The starting design was an antibody Fv, with VH and VL chains, modeled against a bacterial polyhydroxyalkanoic acid synthase.

Target sequence: MPAPTPLETIEREVWTTPEEFRHGLELAFPGRVAEHDGVLRVDGGEVAMEIELRSMTPRTIALLNLPRLKVSIRMTAGTLEQRAAMLTRMDLAMHRGGG

Starting design: VH: EVQLVESGGGLVKPGGSLKLSCAASGFTLDHYFMSWVRQSPEKRLEWVATISYLGSMKYYPDSVKGRFTISRDNAKNTLYLQMSSLRSDDTAIYYCTRVDNNDYPLDYWGQGTILTVSS VL: DIVVTQSPKFMSTSAGDRVSITCKARQDLDSDHNWYQQKPGQSPKLLIYRTSNRYTGVPDRFTGSGSGTDFTLTISSVQSEDVADYFCQQGFLFLYTFGAGTKLELK

In silico complex, binder last:
């Protein structure tokens, strides 16, 4: 069985800026995003996460110059299935790239 | 009902400039990335620009990079395309398009506005 | 260079016929393909997204399929309202590459 909780820190690289990330996060979780001391807290009900953002050097792929953002996620509530669904919902709103 | 209405097309001499507008209704513009796609007289479709929710990321193909600038005014629910150094092969119908969040299909297209670049 | 090749360029068929339009990518970018329909005098409209999903309001006779570099749009029983140009499109990030189009007419 997967570990029930707590979770792990999840590291993602997304190709966006901090302001676009925050905007996409609010679109995915309307009215459920708060920020304190540079930490974004997302309350998905039975599932929750805290997110820290760090800008990285941009990357060029094909014709695109892509901003890079390291996203450190700490899941603070929810089952493994709920956490996976929450992350998928976030990822779709971020236009992470790829199909 | 989602609608995209382009305007600002016309006849321009080579080397000239023109700014296109796209008025969006039926949805909040800043909920979507937006794109411009053009269609040549030969009916070829070519993507020409994409802009992120807030405008901090903008993308162009080499054919227009440095000559075209996409922008948005989310308070006015309006998308723009500023074009300069226009060439005869920029002659096309220019469509405002909405980028969906799933695999980035262009799920709504406006009616288009015609740009003709001719001496 | 992202390139997609669409065939046939032109198709004349009878109502009720089954037709297929193919789209071949030069490179497998592990990306999905989309299809657009453009009826005479109209702008393009999204028909199929993520290779095989029909967009809202698209009749069941339209089917998308494929993988890798080879993608197909099939119309199982052509109707008069299906007279249009059809375009495939490969997406890689925010790069959109369109096929040259297929004009479908009825005899």
């Amino acid at each position: 069985m997967p570990a029930p909780t707590p979770l792990e820190t999840i590291e993602r690289e997304v190709w966006t800026t901090p302001e676009e990330f925050r905007h996409g996060l609010e679109l995915a979780f309307p009215g459920r995003v708060a920020e304190h001391d540079g930490v974004l807290r997302v309350d998905g009900g039975e599932v929750a996460m805290e997110i820290e953002l760090r800008s990285m050097t941009p990357r060029t792929i094909a014709l695109l110059n892509l901003p890079r953002l390291k996203v450190s996620i700490r899941m603070t509530a929810g089952t493994l299935e709920q956490r996976a669904a929450m992350l998928t919902r976030m990822d779709l709103a971020m236009h992470r790239g790829g199909g | 009902e989602v609608q995209l209405v382009e305007s600002g097309g016309g006849l321009v001499k080579p080397g000239g400039s023109l700014k296109l507008s796209c008025a969006a209704s039926g949805f909040t513009l800043d909920h979507y990335f937006m794109s411009w796609v053009r269609q040549s007289p030969e009916k070829r479709l070519e993507w020409v620009a994409t802009i992120s929710y807030l405008g901090s990321m903008k993308y162009y193909p080499d054919s227009v990079k440095g000559r075209f600038t996409i922008s948005r005014d989310n308070a006015k629910n309006t998308l723009y395309l500023q074009m300069s150094s226009l060439r005869s092969d920029d002659t096309a119908i220019y469509y405002c398009t909405r980028v969906d969040n799933n695999d980035y299909p262009l799920d709504y297209w406006g009616q288009g506005t015609i740009l003709t670049v001719s001496s | 260079d992202i390139v997609v090749t669409q065939s046939p360029k032109f198709m004349s068929t009878s109502a009720g016929d089954r037709v297929s339009i193919t789209c071949k990518a030069r490179q497998d970018l592990d990306s999905d393909h989309n299809w657009y329909q453009q009826k005479p005098g109209q702008s393009p409209k999204l028909l199929i997204y993520r290779t095989s999903n029909r967009y809202t309001g698209v009749p069941d006779r339209f089917t998308g399929s494929g993988s890798g570099t080879d993608f197909t749009l099939t119309i199982s029983s052509v109707q008069s309202e299906d007279v249009a140009d059809y375009f495939c499109q490969q997406g890689f990030l925010f790069l959109y590459t369109f096929g040259a189009g297929t004009k479908l007419e009825l005899k």

All structures and binding outcomes here were predicted by computation, and none was measured. Residues are numbered sequentially along each chain, and those without a VH or VL label belong to the target.

CDR-H2, from VH S52 to S56, wrapped around the helical target residue E20 with side-chain and backbone hydrogen bonds. VH D30 and H31 lay against target H23 and L27, respectively, while VH F33, Y53, N101 and Y104 gathered around target H95. VH Y59 and CDR-L3 covered a hydrophobic patch that included target W15, I61, L64 and L66. This design was the first reference, the best design so far, from which each variant was made.

## Round 1: VL 92

With the reference as the baseline, F to Y at VL position 92 left predicted affinity about the same. Both rings rested on target I61, and the added hydroxyl found no hydrogen-bond partner on the target. The mutation was not retained.

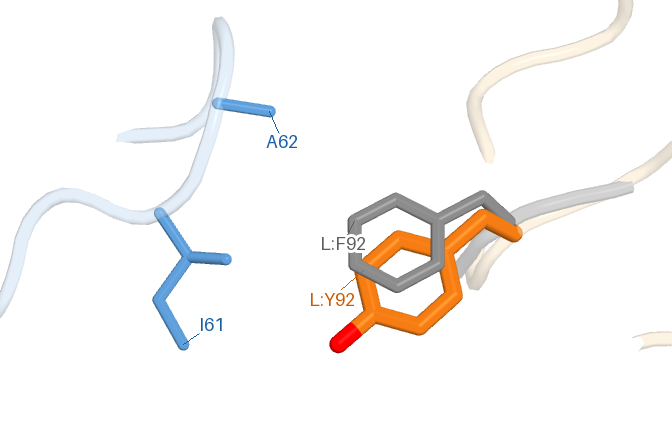
F to Y at VL position 92 is shown beside target I61 and A62, with the old side chain gray, the new one orange and target residues blue. In every panel, a dashed line is a polar contact in that particular model; the text follows the consensus of the predictions, so the two can differ.

## Round 2: VH 54

The variant with L to F at VH position 54 was predicted to perform worse than the reference. The ring kept leucine's contacts with target E19, E20 and H23, but hydrogen bonds from VH G55 to target E20 and VH S56 to target T17 disappeared. The bulkier side chain may have displaced its neighbors.

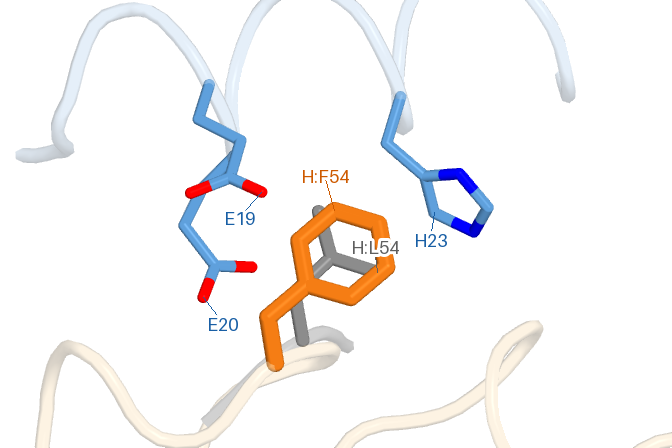
L to F at VH position 54 is shown with target E19, E20 and H23.

## Round 3: VH 31

The variant with H to Y at VH position 31, set against the reference, was a weaker predicted binder. Tyrosine still lay against target L27. Nearby, VH D30 gained a hydrogen bond to target H23 while VH Y53 lost one to target H95, an exchange that did not clearly explain the decline.

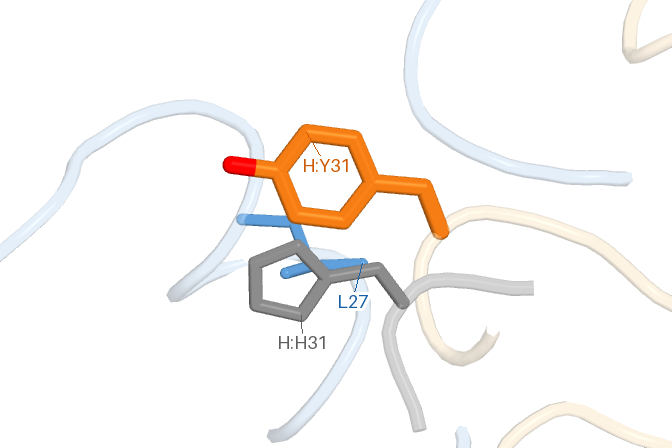
H to Y at VH position 31 is shown with target L27.

## Round 4: VH 52

Modeling suggested that S to G at VH position 52 greatly loosened binding versus the reference. Serine had touched and hydrogen-bonded to target E20, and the variant could not be placed reliably. Glycine removes the hydroxyl and adds flexibility, either of which could have unsettled the loop around the carboxylate.

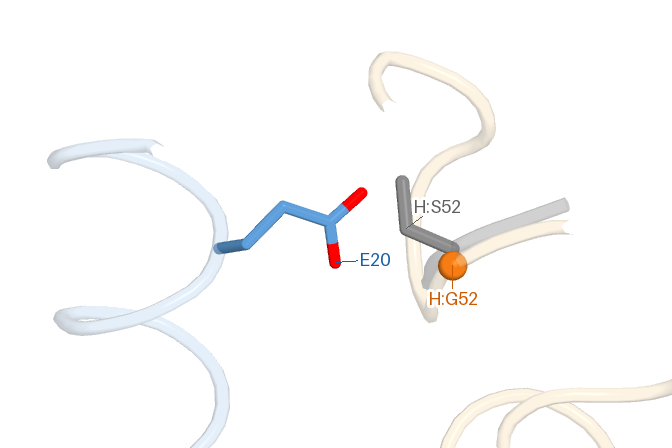
S to G at VH position 52 is shown with target E20.

## Round 5: VH 30

D to T at VH position 30 gave a poorer predicted binder than the reference. Threonine kept the contacts with target H23 and added a hydrogen bond to it. However, VH G55 lost its backbone bond to target E20 and VH K56's predecessor-free loop partner VH S56 lost contact with target E19, so the local gain may have come at the expense of CDR-H2.

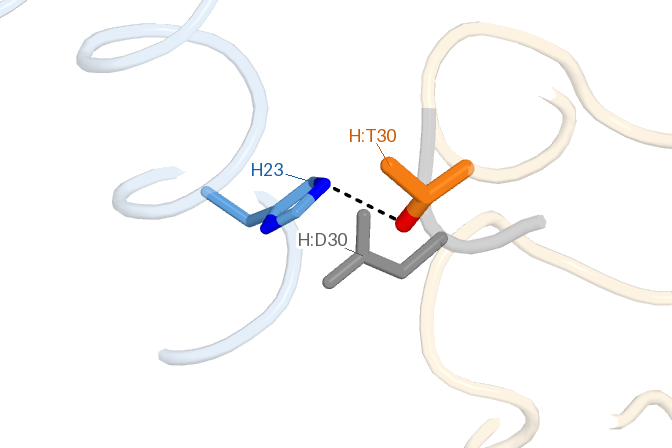
D to T at VH position 30 is shown with target H23.

## Round 6: VH 31, 55, 104 and VL 95

With H to Y at VH position 31, G to K at VH position 55, Y to N at VH position 104 and L to I at VL position 95, the modeled hold on the target loosened sharply.

VH K55 only grazed target E20, where glycine had made a backbone hydrogen bond. VH N104 bonded to target H95 but lacked tyrosine's packing and its bonds to the target backbone. VL I95 kept target L64 and lost L63, while VH Y31 stayed on target L27. The mutation at VH 31 had been unfavorable alone, but the share of the others was unresolved.

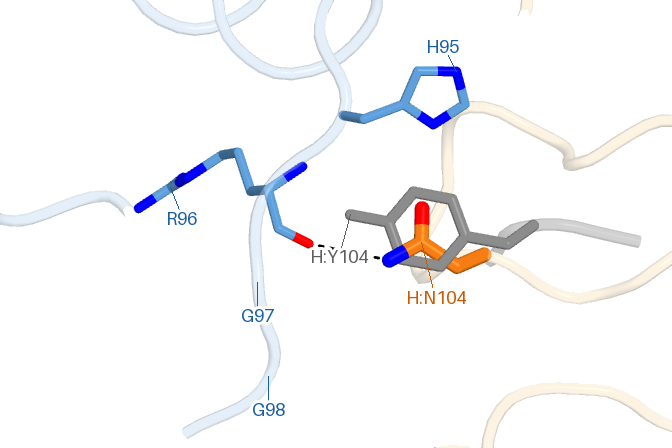
Y to N at VH position 104 is shown with target H95, R96, G97 and G98.

## Round 7: VH 33, 54, 103 and 104

In VH, F to W at position 33, L to V at position 54, D to N at position 103 and Y to L at position 104 together kept predicted affinity near the reference baseline.

VH V54 preserved leucine's contacts, VH W33 lost the contact with target H95, and VH 103 remained off the target. VH L104 lay against target R96 without tyrosine's hydrogen bonds. The lost contacts were perhaps dispensable or offset within the set, which was not retained.

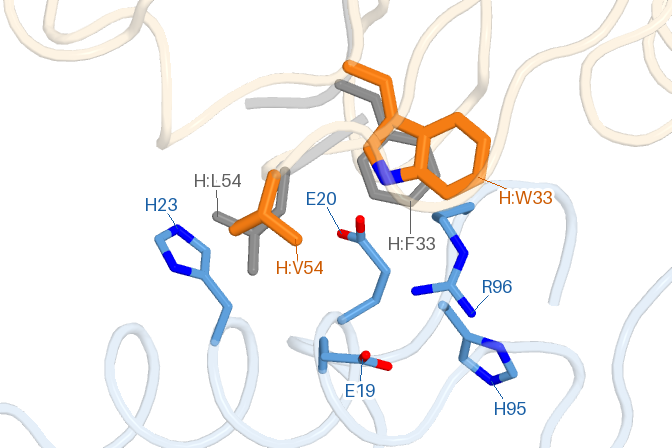
L to V at VH position 54 and F to W at VH position 33 are shown with target E19, E20, H23, H95 and R96.

## Round 8: VH 56

Against the target, the variant with S to K at VH position 56 was predicted to perform better than the reference. Lysine gave up serine's side-chain hydrogen bonds to target T17 and E20, but kept the backbone bond to E20 and the packing against E19 and E20. Its positive charge plausibly suited these glutamates. This variant became the reference.

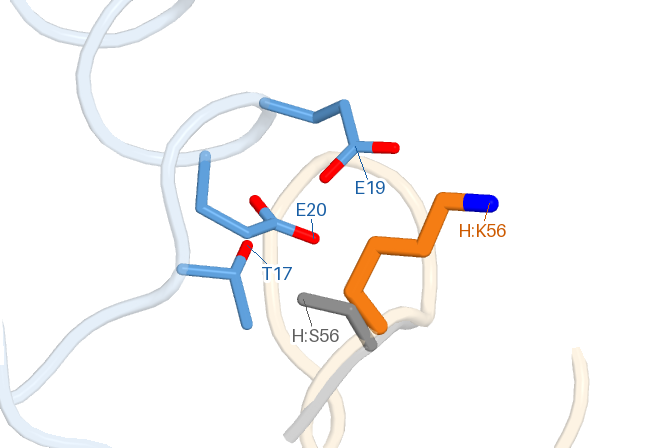
S to K at VH position 56 is shown with target T17, E19 and E20.

## Round 9: VH 31, 33, 54 and 100

The VH variant with H to R at position 31, F to L at position 33, L to E at position 54 and D to E at position 100 was a far weaker predicted binder than the reference.

Previously, VH H31 had met target L27, VH F33 had met target H95, and VH D100 had only brushed that histidine. The variant had no dependable placement. VH E54 would bring negative charge beside target E19 and E20, a possible cause that this round could not isolate.

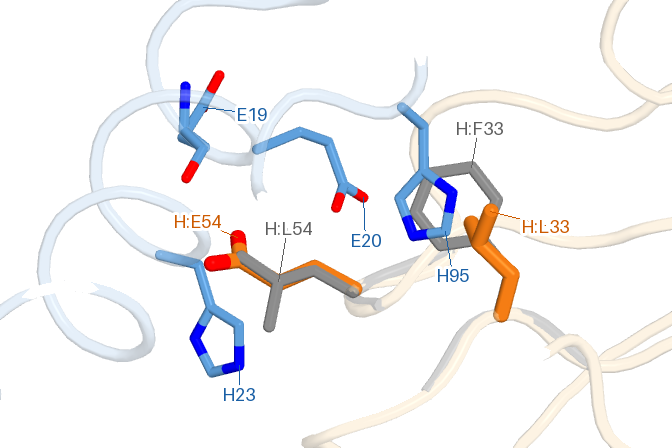
L to E at VH position 54 and F to L at VH position 33 are laid onto the earlier design's pose, with target E19, E20, H23 and H95.

## Round 10: VH 54

The modeled complex suggested that L to F at VH position 54, now alongside VH K56, greatly loosened binding versus the reference. The ring again kept the local contacts while VH G55 lost its bond to target E20 and VH D30 its packing against target H23. VH Y53 also lost its bond to the backbone of target A93. Both attempts pointed to crowding.

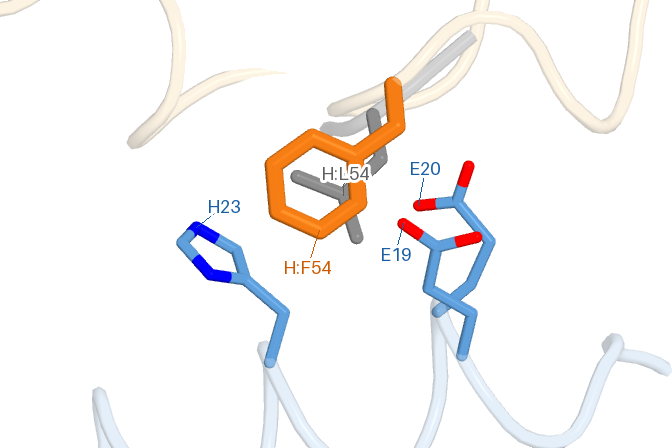
L to F at VH position 54 is shown with target E19, E20 and H23.

## Round 11: VH 55

G to A at VH position 55 gave a binder predicted to be on par with the reference. The backbone hydrogen bond to target E20 survived, suggesting room for a methyl group, although VH N101 no longer packed against target H95. Glycine was kept.

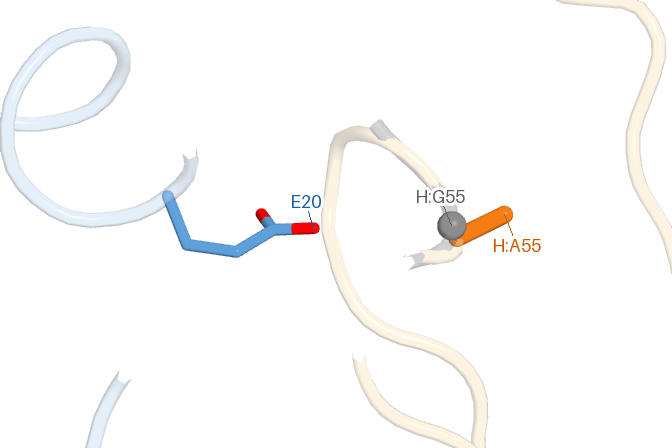
G to A at VH position 55 is shown with target E20.

## Round 12: VH 30

With D to F at VH position 30, the predicted hold on the target loosened markedly. Aspartate had rested against target H23 and bonded to it through the backbone. The variant's position was too uncertain to assign contacts, but a large hydrophobic ring may have fitted poorly at this polar spot.

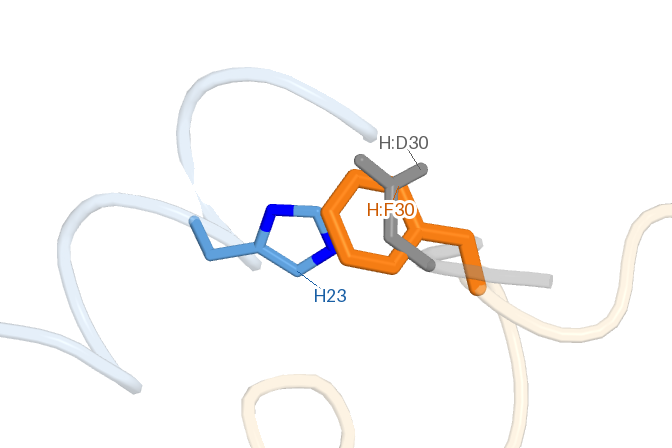
D to F at VH position 30 is shown with target H23.

## Round 13: VH 53

With the reference as the baseline, Y to W at VH position 53 raised predicted affinity. Tyrosine had reached from target H23 and L27 to hydrogen-bond with A93 and H95. Tryptophan gave up those bonds, kept the backbone bond to target E20 and lay along E20, H23, G24 and L27. The broad indole probably covered the helix better, since G24 has no side chain to obstruct it. The mutation was carried forward.

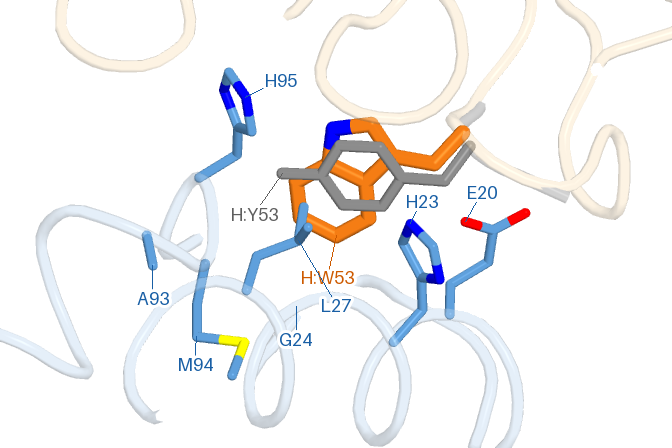
Y to W at VH position 53 is shown with target E20, H23, G24, L27, A93 and H95.

## Round 14: VH 99, 103 and VL 32, 94

The variant combining V to S at VH position 99, D to Y at VH position 103, D to Y at VL position 32 and F to Y at VL position 94 was predicted to perform better than the reference.

None of these positions had steadily contacted the target in the reference. VH Y103 now packed against target H95, while VL Y94 hydrogen-bonded to the backbone of target W15 and lay against L64 and L66. VH S99 and VL Y32 made no lasting contact. The new aromatic contacts offered a plausible explanation, although no mutation was tested alone. All four entered the reference.

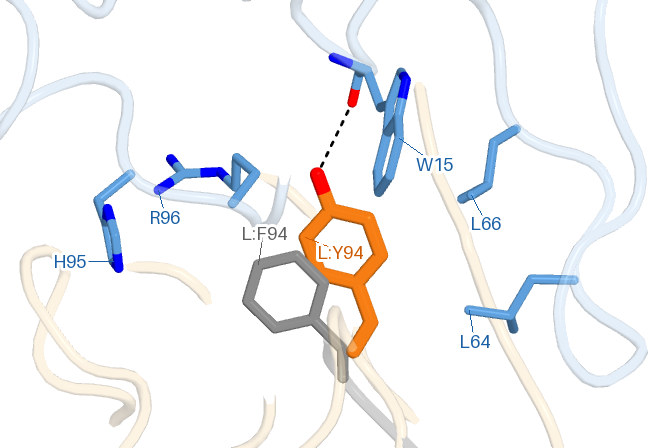
F to Y at VL position 94 is shown with target W15, L64, L66, H95 and R96.

## Round 15: VH 30

The variant with D to S at VH position 30, set against the reference, was a roughly equivalent binder in the model. Serine kept the backbone hydrogen bond to target H23 but lost the packing, suggesting that neither that packing nor the negative charge was essential here. Aspartate stayed.

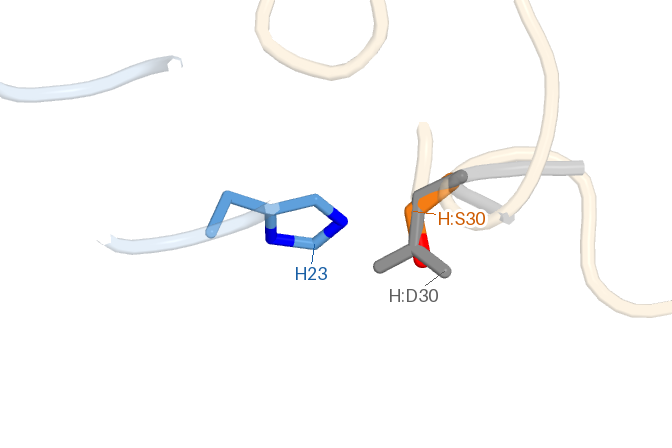
D to S at VH position 30 is shown with target H23.

## Round 16: VH 104

The modeled complex suggested that Y to S at VH position 104 left binding about level with the reference. Tyrosine had lain against target R96 and hydrogen-bonded to its backbone, whereas serine made no persistent contact. Those interactions apparently added little in this background. The reference was unchanged.

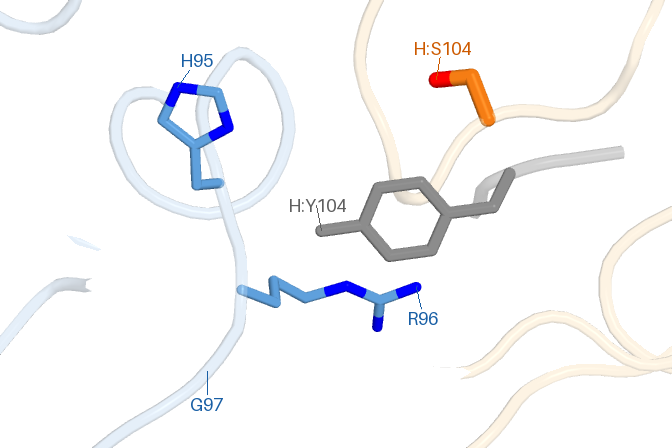
Y to S at VH position 104 is shown with target H95, R96 and G97.

## Round 17: VH 57, 104 and VL 32, 93

M to W at VH position 57, Y to M at VH position 104, Y to N at VL position 32 and L to M at VL position 93 gave a far poorer predicted binder than the reference.

VH M57 had fitted against target T16, E20 and P67, and VL L93 against target W15, I61 and L64. VH Y104 had met target R96, while VL Y32 had no stable contact. No trustworthy complex emerged for the variant. Disturbed packing at VH 57 or VL 93 was conceivable, but the cause could not be assigned.

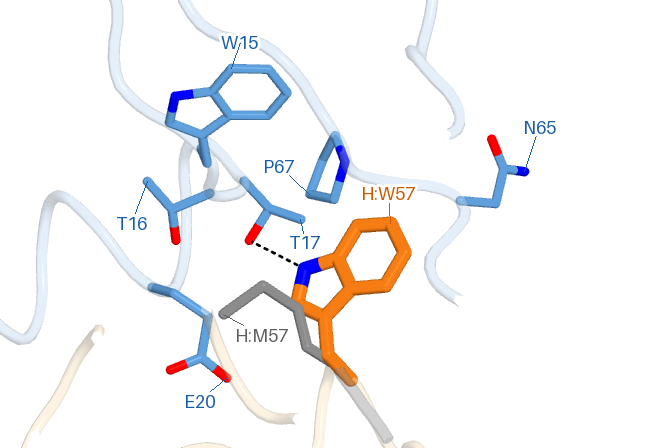
M to W at VH position 57 is shown with target W15, T16, T17, E20, N65 and P67.

## Round 18: VH 54

With L to E at VH position 54, the predicted hold on the target loosened greatly. Leucine had packed against target E19, E20 and H23, and the variant could not be positioned with confidence. Repulsion from the target glutamates was a likely reason, and may also have contributed in round 9.

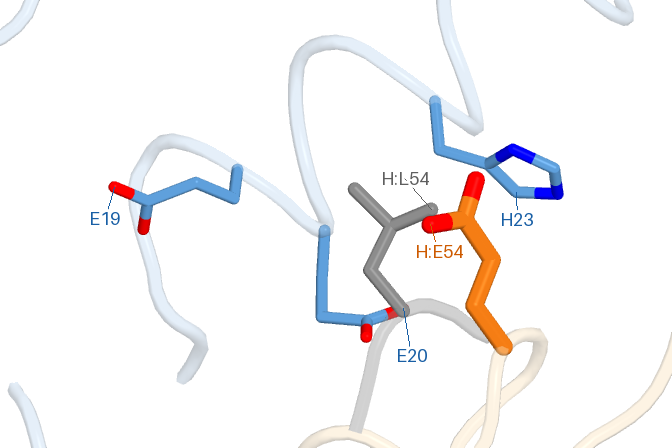
L to E at VH position 54 is shown with target E19, E20 and H23.

## The resulting design

The best design came from round 14 and was predicted to bind far better than the start, with a confidently modeled interface. In VH it carried Y to W at position 53, S to K at position 56, V to S at position 99 and D to Y at position 103. In VL it carried D to Y at position 32 and F to Y at position 94.

Final design: VH: EVQLVESGGGLVKPGGSLKLSCAASGFTLDHYFMSWVRQSPEKRLEWVATISWLGKMKYYPDSVKGRFTISRDNAKNTLYLQMSSLRSDDTAIYYCTRSDNNYYPLDYWGQGTILTVSS VL: DIVVTQSPKFMSTSAGDRVSITCKARQDLDSYHNWYQQKPGQSPKLLIYRTSNRYTGVPDRFTGSGSGTDFTLTISSVQSEDVADYFCQQGFLYLYTFGAGTKLELK

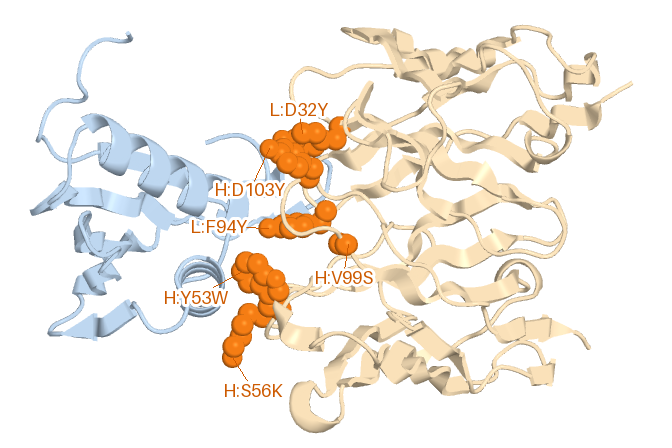
The whole final complex is shown with the target pale blue, the binder pale orange and the side chains that differ from the start as orange spheres.

## What the predictions favored

The predictions favored an interface centered on CDR-H2 and the target helix bearing E20. The preferred side chains were a hydrogen-bonding serine at VH 52, a broad tryptophan at VH 53, an aliphatic residue such as leucine at VH 54, glycine or alanine at VH 55, and a positively charged lysine at VH 56.

Around this core, the best model placed VH M57 against target T16 and P67, and covered the hydrophobic patch with VH Y59 and aromatic or aliphatic residues at VL 92 to 95. Tyrosines at VH 103 and VL 94 were favored as part of a group. Aspartate or serine suited VH 30, and VH 104 tolerated the loss of its ring.

The predictions argued against glycine at VH 52, phenylalanine or glutamate at VH 54, threonine or phenylalanine at VH 30, and tyrosine at VH 31. Overall, they favored broader packing and complementary charge that left the backbone hydrogen bonds around target E20 intact.